# Mutations at the interface between an antibody Fv and a bacterial DUF5678 protein

Target, a DUF5678 domain-containing protein (possibly a single domain of it): MKLPTTNEEMEAIYNRYVKPLEGQYWGKFVAVCLDGRVLLGDDELQLFQEALHQFGSGNFVMMRVGLKAVGKIR

Starting Fv: VH: EVQLVESGPGLVKPSETLSLTCTVSRFSIGIQLWTWIRQPPGKGLEWIGGIFNNGYTTYSSWAKSRVTISVDTSKNQFSLKLSSVTAADTAVYYCARAEPGTNPVDWIIALWGQGTLVTVSS VL: DIQMTQSPSSLSASVGDRVTITCQSIKSLSSYLLGWYQQKPGKAPKLLIYEASTLQSGVPSRFSGSGSGTDFTLTISSLQPEDFATYYCAGEDEFSIGWTFGQGTKVEIK

Here is the predicted structure of the unmutated complex.
Amino acid sequence: MKLPTTNEEMEAIYNRYVKPLEGQYWGKFVAVCLDGRVLLGDDELQLFQEALHQFGSGNFVMMRVGLKAVGKIR
Amino acid sequence: EVQLVESGPGLVKPSETLSLTCTVSRFSIGIQLWTWIRQPPGKGLEWIGGIFNNGYTTYSSWAKSRVTISVDTSKNQFSLKLSSVTAADTAVYYCARAEPGTNPVDWIIALWGQGTLVTVSS
Amino acid sequence: DIQMTQSPSSLSASVGDRVTITCQSIKSLSSYLLGWYQQKPGKAPKLLIYEASTLQSGVPSRFSGSGSGTDFTLTISSLQPEDFATYYCAGEDEFSIGWTFGQGTKVEIK
Repeated sequence: MKLPTTNEEMEAIYNRYVKPLEGQYWGKFVAVCLDGRVLLGDDELQLFQEALHQFGSGNFVMMRVGLKAVGKIR
Repeated sequence: EVQLVESGPGLVKPSETLSLTCTVSRFSIGIQLWTWIRQPPGKGLEWIGGIFNNGYTTYSSWAKSRVTISVDTSKNQFSLKLSSVTAADTAVYYCARAEPGTNPVDWIIALWGQGTLVTVSS
Repeated sequence: DIQMTQSPSSLSASVGDRVTITCQSIKSLSSYLLGWYQQKPGKAPKLLIYEASTLQSGVPSRFSGSGSGTDFTLTISSLQPEDFATYYCAGEDEFSIGWTFGQGTKVEIK
């Protein structure tokens, strides 16, 4: 998939990859790779660093389970 | 060890609502998608839609206007309602459970019911 | 929705033959979103391979999957009598949860 540039695109990513995790993983940070891989973590900075290592800069978005419908590119 | 069994009327009149129930031997505490797939006689598989443990529903594009999927965890059941049926809706209907693969949001349809034929005829 | 095309629609092969079935998506598809299913007559489908190449538990090692992008392949290295079945690829959508199945490939034993 392409890097999202609108709130609608970010919401589609949330609904596809993050919304199923609500209930079990509420409040966790999520990195969603543009190829669909997902990483979860309790610490935003640590997760971001791991996502940079595994996915590469510019290839993922950071979101949080359940707290907002729209995430931010990090 | 978990089993799924489809039940409901085998014959439905055109324009009426097809209604099926899937009885599950037990619900698990993990994240699963409880889903319906159909297969017209002699034809291929067609995904209909599903419902997650948390109540989030997802439907194929054709199903959004005609299909409602719901879950009743107290009865170990989830259901399919398909409105305004025609002969094109004649198919074997399978209920199934999709679960995470290696990636927590990559869903694999690992467990299938045996299927039930529903015929749409006058 | 994505579109999946399988080839061939049917084939006949002898026990012991190497069988190859292909699946083509109109859009590039992450390998994490591609699976293969086996269906014997009168039975429900059974998952064989997920994430393009990962063998499901209990599936014989003669089955393998490969491919990326738009082209994916299921291979049976040495066909057995119990492998008489119809095989389906299934792609998941990138932006909504759901599957599109290929039309199926019927494998018949000579």

The site comprised the target's N-terminal Met1 and Lys2, a largely helical stretch from Ala12 to Tyr25, and the Asp35–Val38 loop and strand. Numbering is sequential along each chain; antibody residues are marked VH or VL, and unmarked residues belong to the target. All structures and outcomes were computed, not measured.

## CDR-H3 and CDR-H1

Design 1 introduced VH Val105→Gly/Asp106→Ile and VL Ser96→Ile into the starting Fv. VH Val105 had packed against Tyr17 and Val38, it and VL Ser96 had made backbone hydrogen bonds to Arg16, and VH Asp106 had lacked a stable contact. Predicted binding was much stronger, making this the current lead. VH Gly105 kept its bond, whereas VL Ile96 only grazed Arg16. VH Ile106 met Gly36, and VL Ser30 and Tyr32 reached Asp35. Losing a side chain and a negative charge may have let the Fv settle nearer this acidic loop.

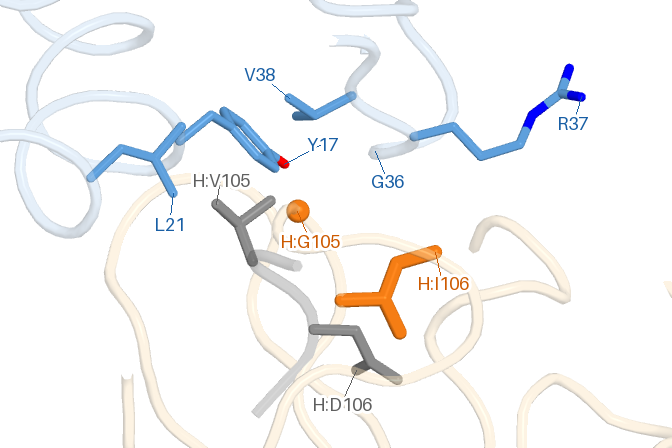
VH Val105→Gly/Asp106→Ile near Tyr17, Leu21 and Gly36–Val38, with old side chains gray, new ones orange and target residues blue. Only one of the repeated predictions is pictured each time, with dashes for its possible hydrogen bonds; only those that persist from model to model count as bonds in the text.

Design 2 carried VH Gly30→Thr/Ile31→Lys. The glycine had brushed Gln24, and the isoleucine had rested on Pro20, Leu21, Gln24 and Tyr25. Predicted binding was much weaker, with no reliable pose. Lysine's charge probably suited this largely nonpolar patch poorly.

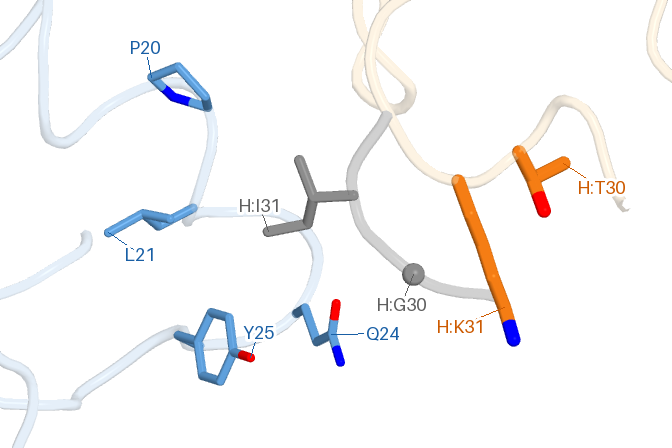
VH Gly30→Thr/Ile31→Lys overlaid on the lead's pose, beside Pro20, Leu21, Gln24 and Tyr25.

## CDR-H2 and the helical surface

Design 3 combined VH Asn54→His, at a residue then barely reaching Gly23, with VL Phe95→Tyr, at a ring lying against Met1. The modelled interface improved, and this became the current lead. VH His54 hydrogen-bonded to the Lys19 backbone and packed against Pro20 and Gly23. VL Tyr95 kept Met1 and added a bond to the Lys2 backbone. Both rings offered packing together with a polar group, and either could explain the gain.

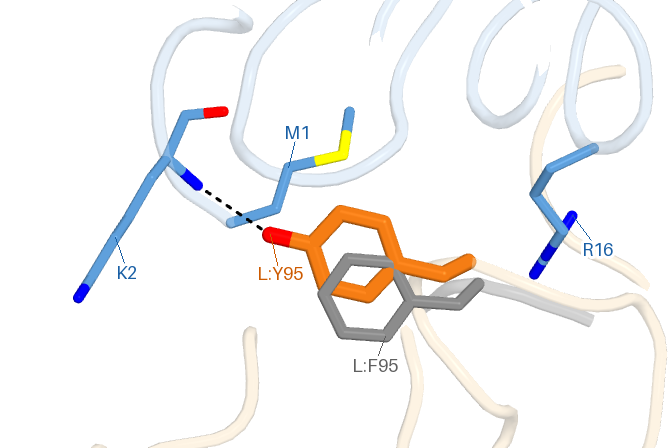
VL Phe95→Tyr beside Met1, Lys2 and Arg16.

In design 4, VH His54→Ser and VL Tyr32→Glu replaced that histidine and a tyrosine covering Asp35 and Arg37. Predicted binding was sharply reduced. VH Ser54 held no stable contact, VL Glu32 scarcely reached Arg37, and contacts with Gly36, Lys2 and Pro20 disappeared elsewhere. Serine was probably too short, and Asp35 may have repelled the glutamate.

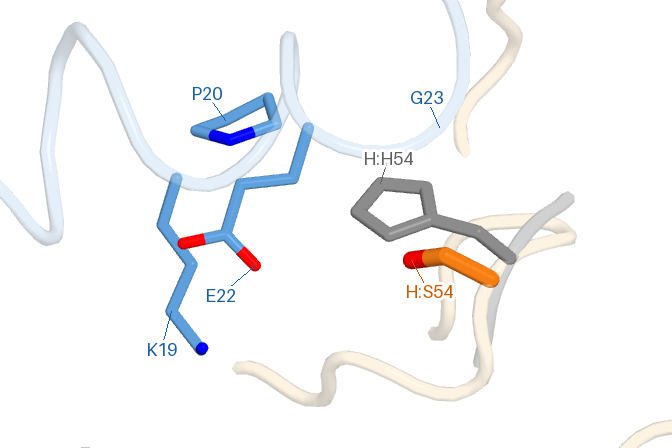
VH His54→Ser near Lys19, Pro20, Glu22 and Gly23.

Design 5 comprised VH His54→Gln/Gly105→Asn and VL Glu92→Trp. The original residues had supplied, respectively, the Lys19 bond, a backbone bond to Arg16 and a salt bridge with Arg16. It greatly underperformed in silico, and no dependable complex emerged. Removing the Fv's only salt bridge to the target was one plausible cause.

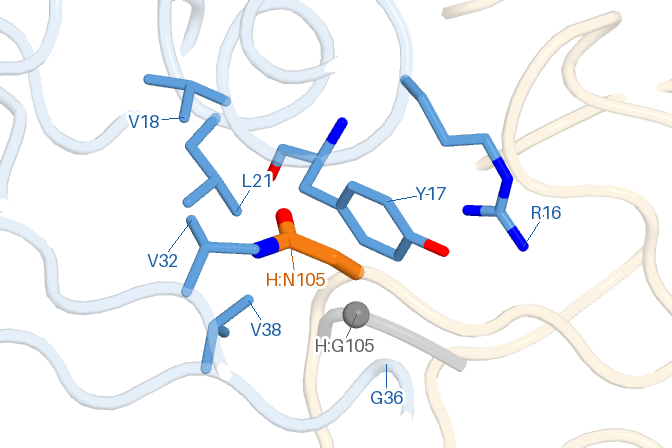
VH Gly105→Asn overlaid on the lead's pose, among Arg16, Tyr17, Leu21, Gly36 and Val38.

Design 6 paired VH Tyr56→Arg with VL Ile96→Phe. The tyrosine had bonded to the Asn15 backbone while lying on Lys19 and Pro20; the isoleucine had only skimmed Arg16. The pair was predicted to diminish binding severely, leaving the pose uncertain. Arginine would have put a positive charge beside Lys19, though the bulkier phenylalanine may also have interfered.

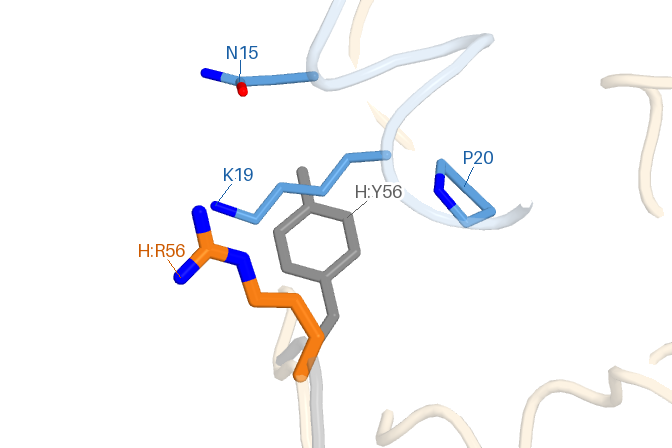
VH Tyr56→Arg overlaid on the lead's pose, beside Asn15, Lys19 and Pro20.

## The Asp35–Val38 segment and other contacts

Design 7 contained VH Asn103→Gln and VL Tyr32→Glu. The asparagine had packed against Arg37 and Val38 and bonded to the Val38 backbone, while the tyrosine had covered Asp35 and Arg37. The modelled interface deteriorated badly, and the Fv could not be placed with confidence. The longer amide may have misaligned the bond, but VL Glu32, shared with design 4, could equally have been responsible.

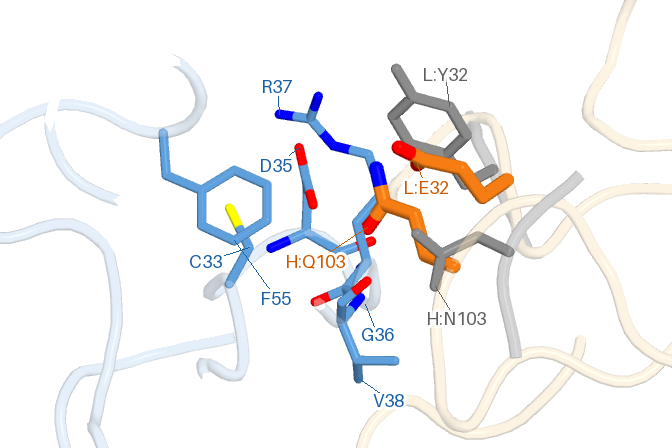
VH Asn103→Gln and VL Tyr32→Glu overlaid on the lead's pose, around Cys33, Asp35–Val38 and Phe55.

Design 8 brought together VH Ile31→Thr/Tyr56→Asn and VL Tyr32→Phe, altering the partners of Leu21/Gln24/Tyr25, Asn15/Lys19/Pro20 and Asp35/Arg37, respectively. Predicted binding was far weaker, without a trustworthy pose. The smaller, more polar VH residues probably sacrificed packing; the effect of losing the VL hydroxyl could not be separated.

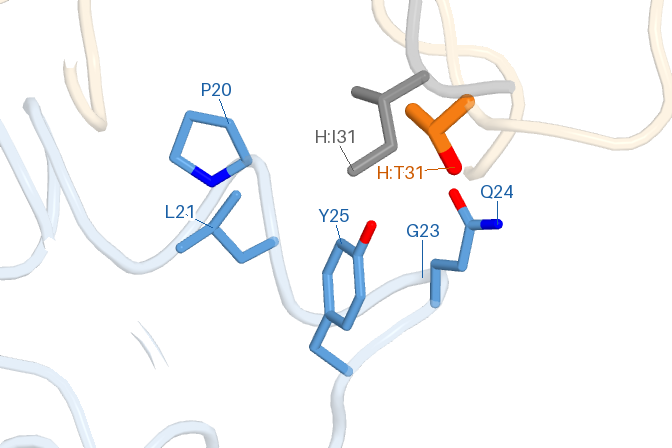
VH Ile31→Thr overlaid on the lead's pose, beside Pro20, Leu21 and Gly23–Tyr25.

In design 9, VH Asn103→Glu replaced the residue bonded to Val38, and VL Ile97→Glu replaced one resting on Arg16 and Pro20. This design fell far short of the current lead in silico, and its binding mode was unresolved. Despite the nearby arginines, glutamate probably could replace neither an amide's hydrogen-bond donor nor isoleucine's nonpolar surface.

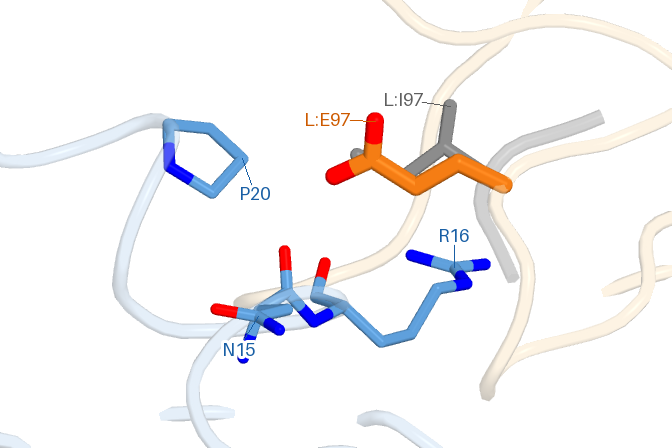
VL Ile97→Glu overlaid on the lead's pose, near Asn15, Arg16 and Pro20.

Design 10 used VH Asn103→Ile, again at the Arg37/Val38 contact, with VL Ile96→Ala at the fringe of Arg16. Predicted binding was greatly reduced. VH Ile103 preserved the packing but lost the Val38 hydrogen bond, VL Ala96 remained marginal, and VL Ile97 left Pro20. The missing bond was the likeliest cause, suggesting that shape alone was insufficient here.

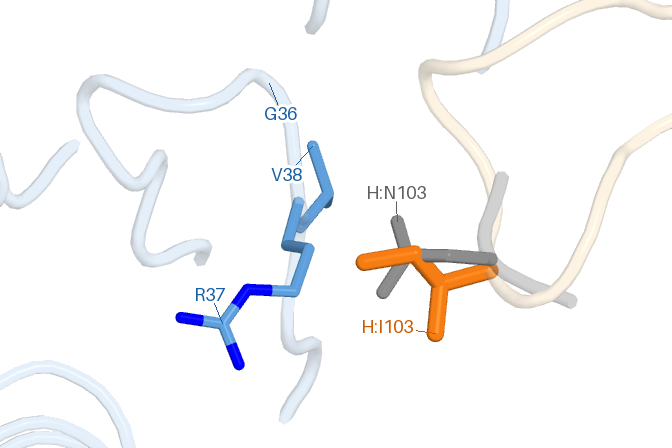
VH Asn103→Ile beside Gly36, Arg37 and Val38.

Design 11 introduced VH Ile108→Lys, at a position without stable target contact, and VL Leu33→Phe, at one just reaching Arg16 and Asp35. It outperformed the current lead in silico and replaced it. VH Lys108 still made no lasting contact, whereas VL Phe33 packed against Tyr17, Asp35 and Gly36. The larger ring probably filled space between helix and loop, although an indirect contribution from the lysine remained possible.

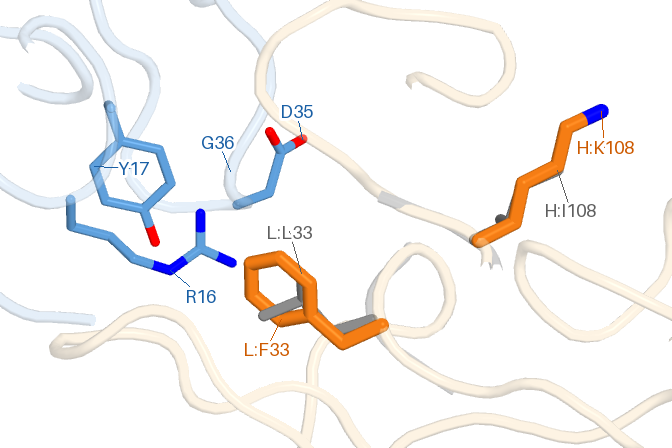
VL Leu33→Phe and VH Ile108→Lys with Arg16, Tyr17, Asp35 and Gly36.

## CDR-L3 and CDR-H3

Design 12 combined VH Gly105→Lys with VL Glu94→Asp/Tyr95→Gln. The glycine had bonded to Arg16, both VL residues had packed against Met1, the glutamate had bonded to Met1 and Tyr17, and the tyrosine to Lys2. The modelled interface deteriorated markedly, yielding no credible pose. Lysine may have crowded the surface near Arg16, while the smaller VL residues may have released the N-terminus.

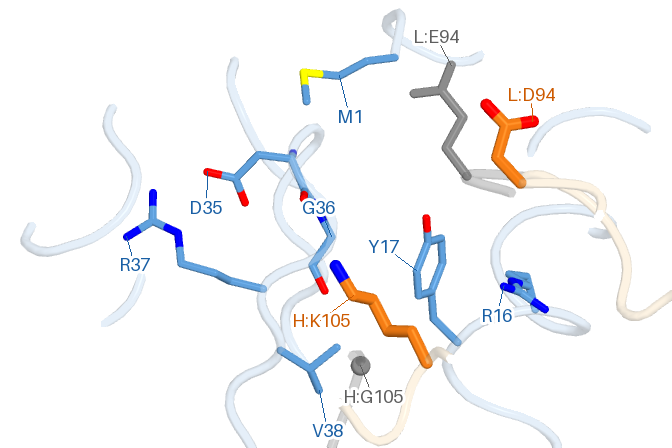
VH Gly105→Lys and VL Glu94→Asp overlaid on the lead's pose, near Met1, Arg16, Tyr17 and Asp35–Val38.

Design 13 carried VH Thr58→Ile/Pro104→Ile. The threonine had lacked a persistent contact, and the proline had leaned on Val38. Predicted binding was essentially unchanged, so the current lead was retained. VH Ile58 stayed clear of the target and VH Ile104 added Leu21, a gain perhaps offset by VL Ile97 leaving Pro20.

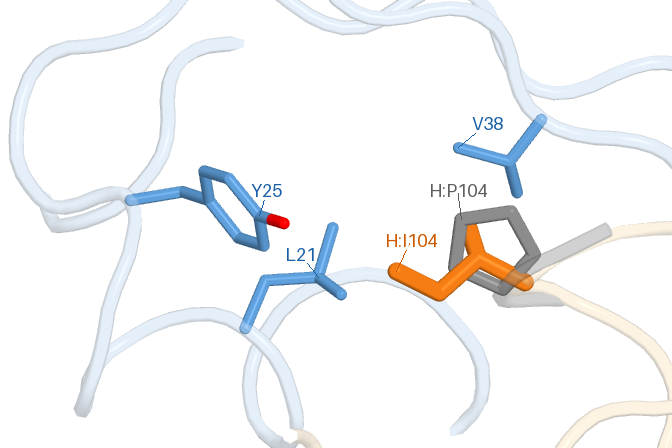
VH Pro104→Ile beside Leu21, Tyr25 and Val38.

Design 14 contained VH Asn53→Asp/Trp107→Tyr, of which only the tryptophan had been in steady contact, with Pro20. Predicted binding stayed about level, and the mutations were not kept. VH Asp53 remained unengaged, VH Tyr107 merely brushed Arg16 and Pro20, and VL Ile97 again lost Pro20. The contacts did not explain why this cost so little.

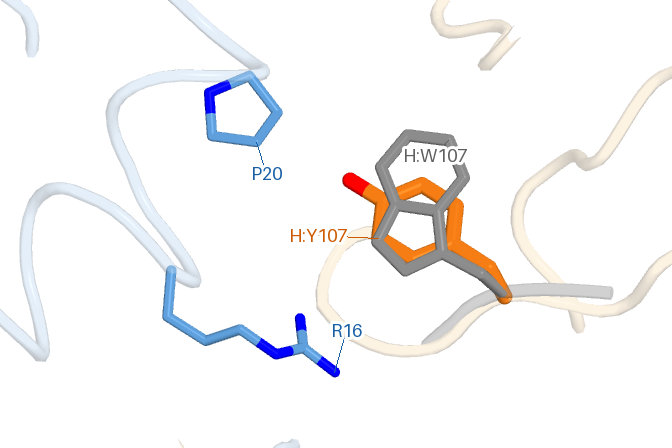
VH Trp107→Tyr near Arg16 and Pro20.

Design 15 comprised VH Asn103→Tyr/Trp107→Ile and VL Tyr95→Trp, changing the partners of Arg37/Val38, Pro20 and Met1/Lys2, respectively. These mutations were predicted to diminish binding greatly, and no convincing pose was obtained. The bulkier rings may have disrupted the bonds to Val38 and Lys2.

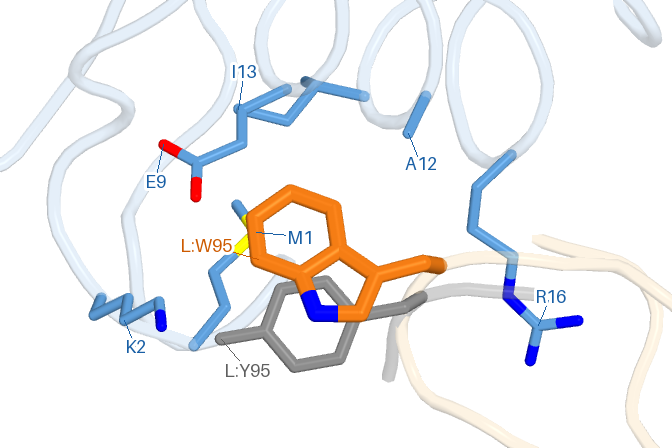
VL Tyr95→Trp overlaid on the lead's pose, among Met1, Lys2, Glu9, Ala12, Ile13 and Arg16.

## The complete interface

Design 11 was best overall, with a confidently modelled interface and much stronger predicted binding than the starting Fv. It carried VH Asn54→His/Val105→Gly/Asp106→Ile/Ile108→Lys and VL Leu33→Phe/Phe95→Tyr/Ser96→Ile.

Final Fv: VH: EVQLVESGPGLVKPSETLSLTCTVSRFSIGIQLWTWIRQPPGKGLEWIGGIFNHGYTTYSSWAKSRVTISVDTSKNQFSLKLSSVTAADTAVYYCARAEPGTNPGIWKIALWGQGTLVTVSS VL: DIQMTQSPSSLSASVGDRVTITCQSIKSLSSYFLGWYQQKPGKAPKLLIYEASTLQSGVPSRFSGSGSGTDFTLTISSLQPEDFATYYCAGEDEYIIGWTFGQGTKVEIK

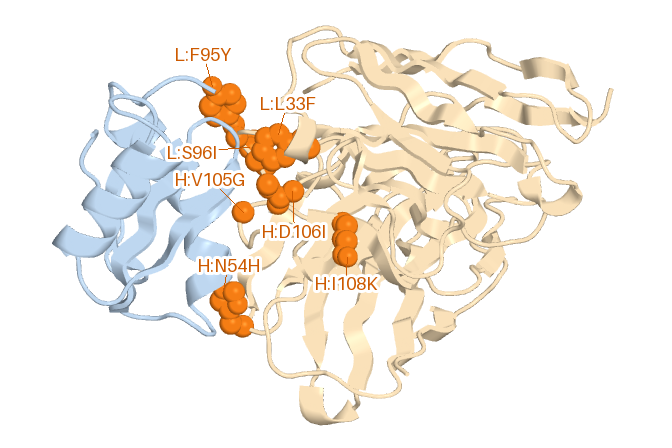
The final complex, with the target pale blue, the Fv pale orange and side chains differing from the start as orange spheres.

Because mutations were always combined, individual preferences remained inferences. Along the helical surface, the predictions favored nonpolar packing at VH Ile31, rings able to bond to target backbone at VH His54 and Tyr56, and an acidic VL Glu92 opposite Arg16. Against Asp35–Val38, they favored a short amide at VH Asn103, nonpolar VH Ile106 beside a minimal Gly105, and aromatic VL Tyr32 and Phe33. VL Glu94 and Tyr95 held the N-terminus, while VH positions 53, 58, 104 and 107 tolerated some change.

The predictions disfavored designs that replaced VH Asn103, enlarged VH Gly105, shrank the CDR-H2 rings, or put charges at VH Ile31, VH Tyr56, VL Tyr32 or VL Ile97. Overall, they favored close packing and hydrogen bonds to the target's backbone over new charges near its arginines.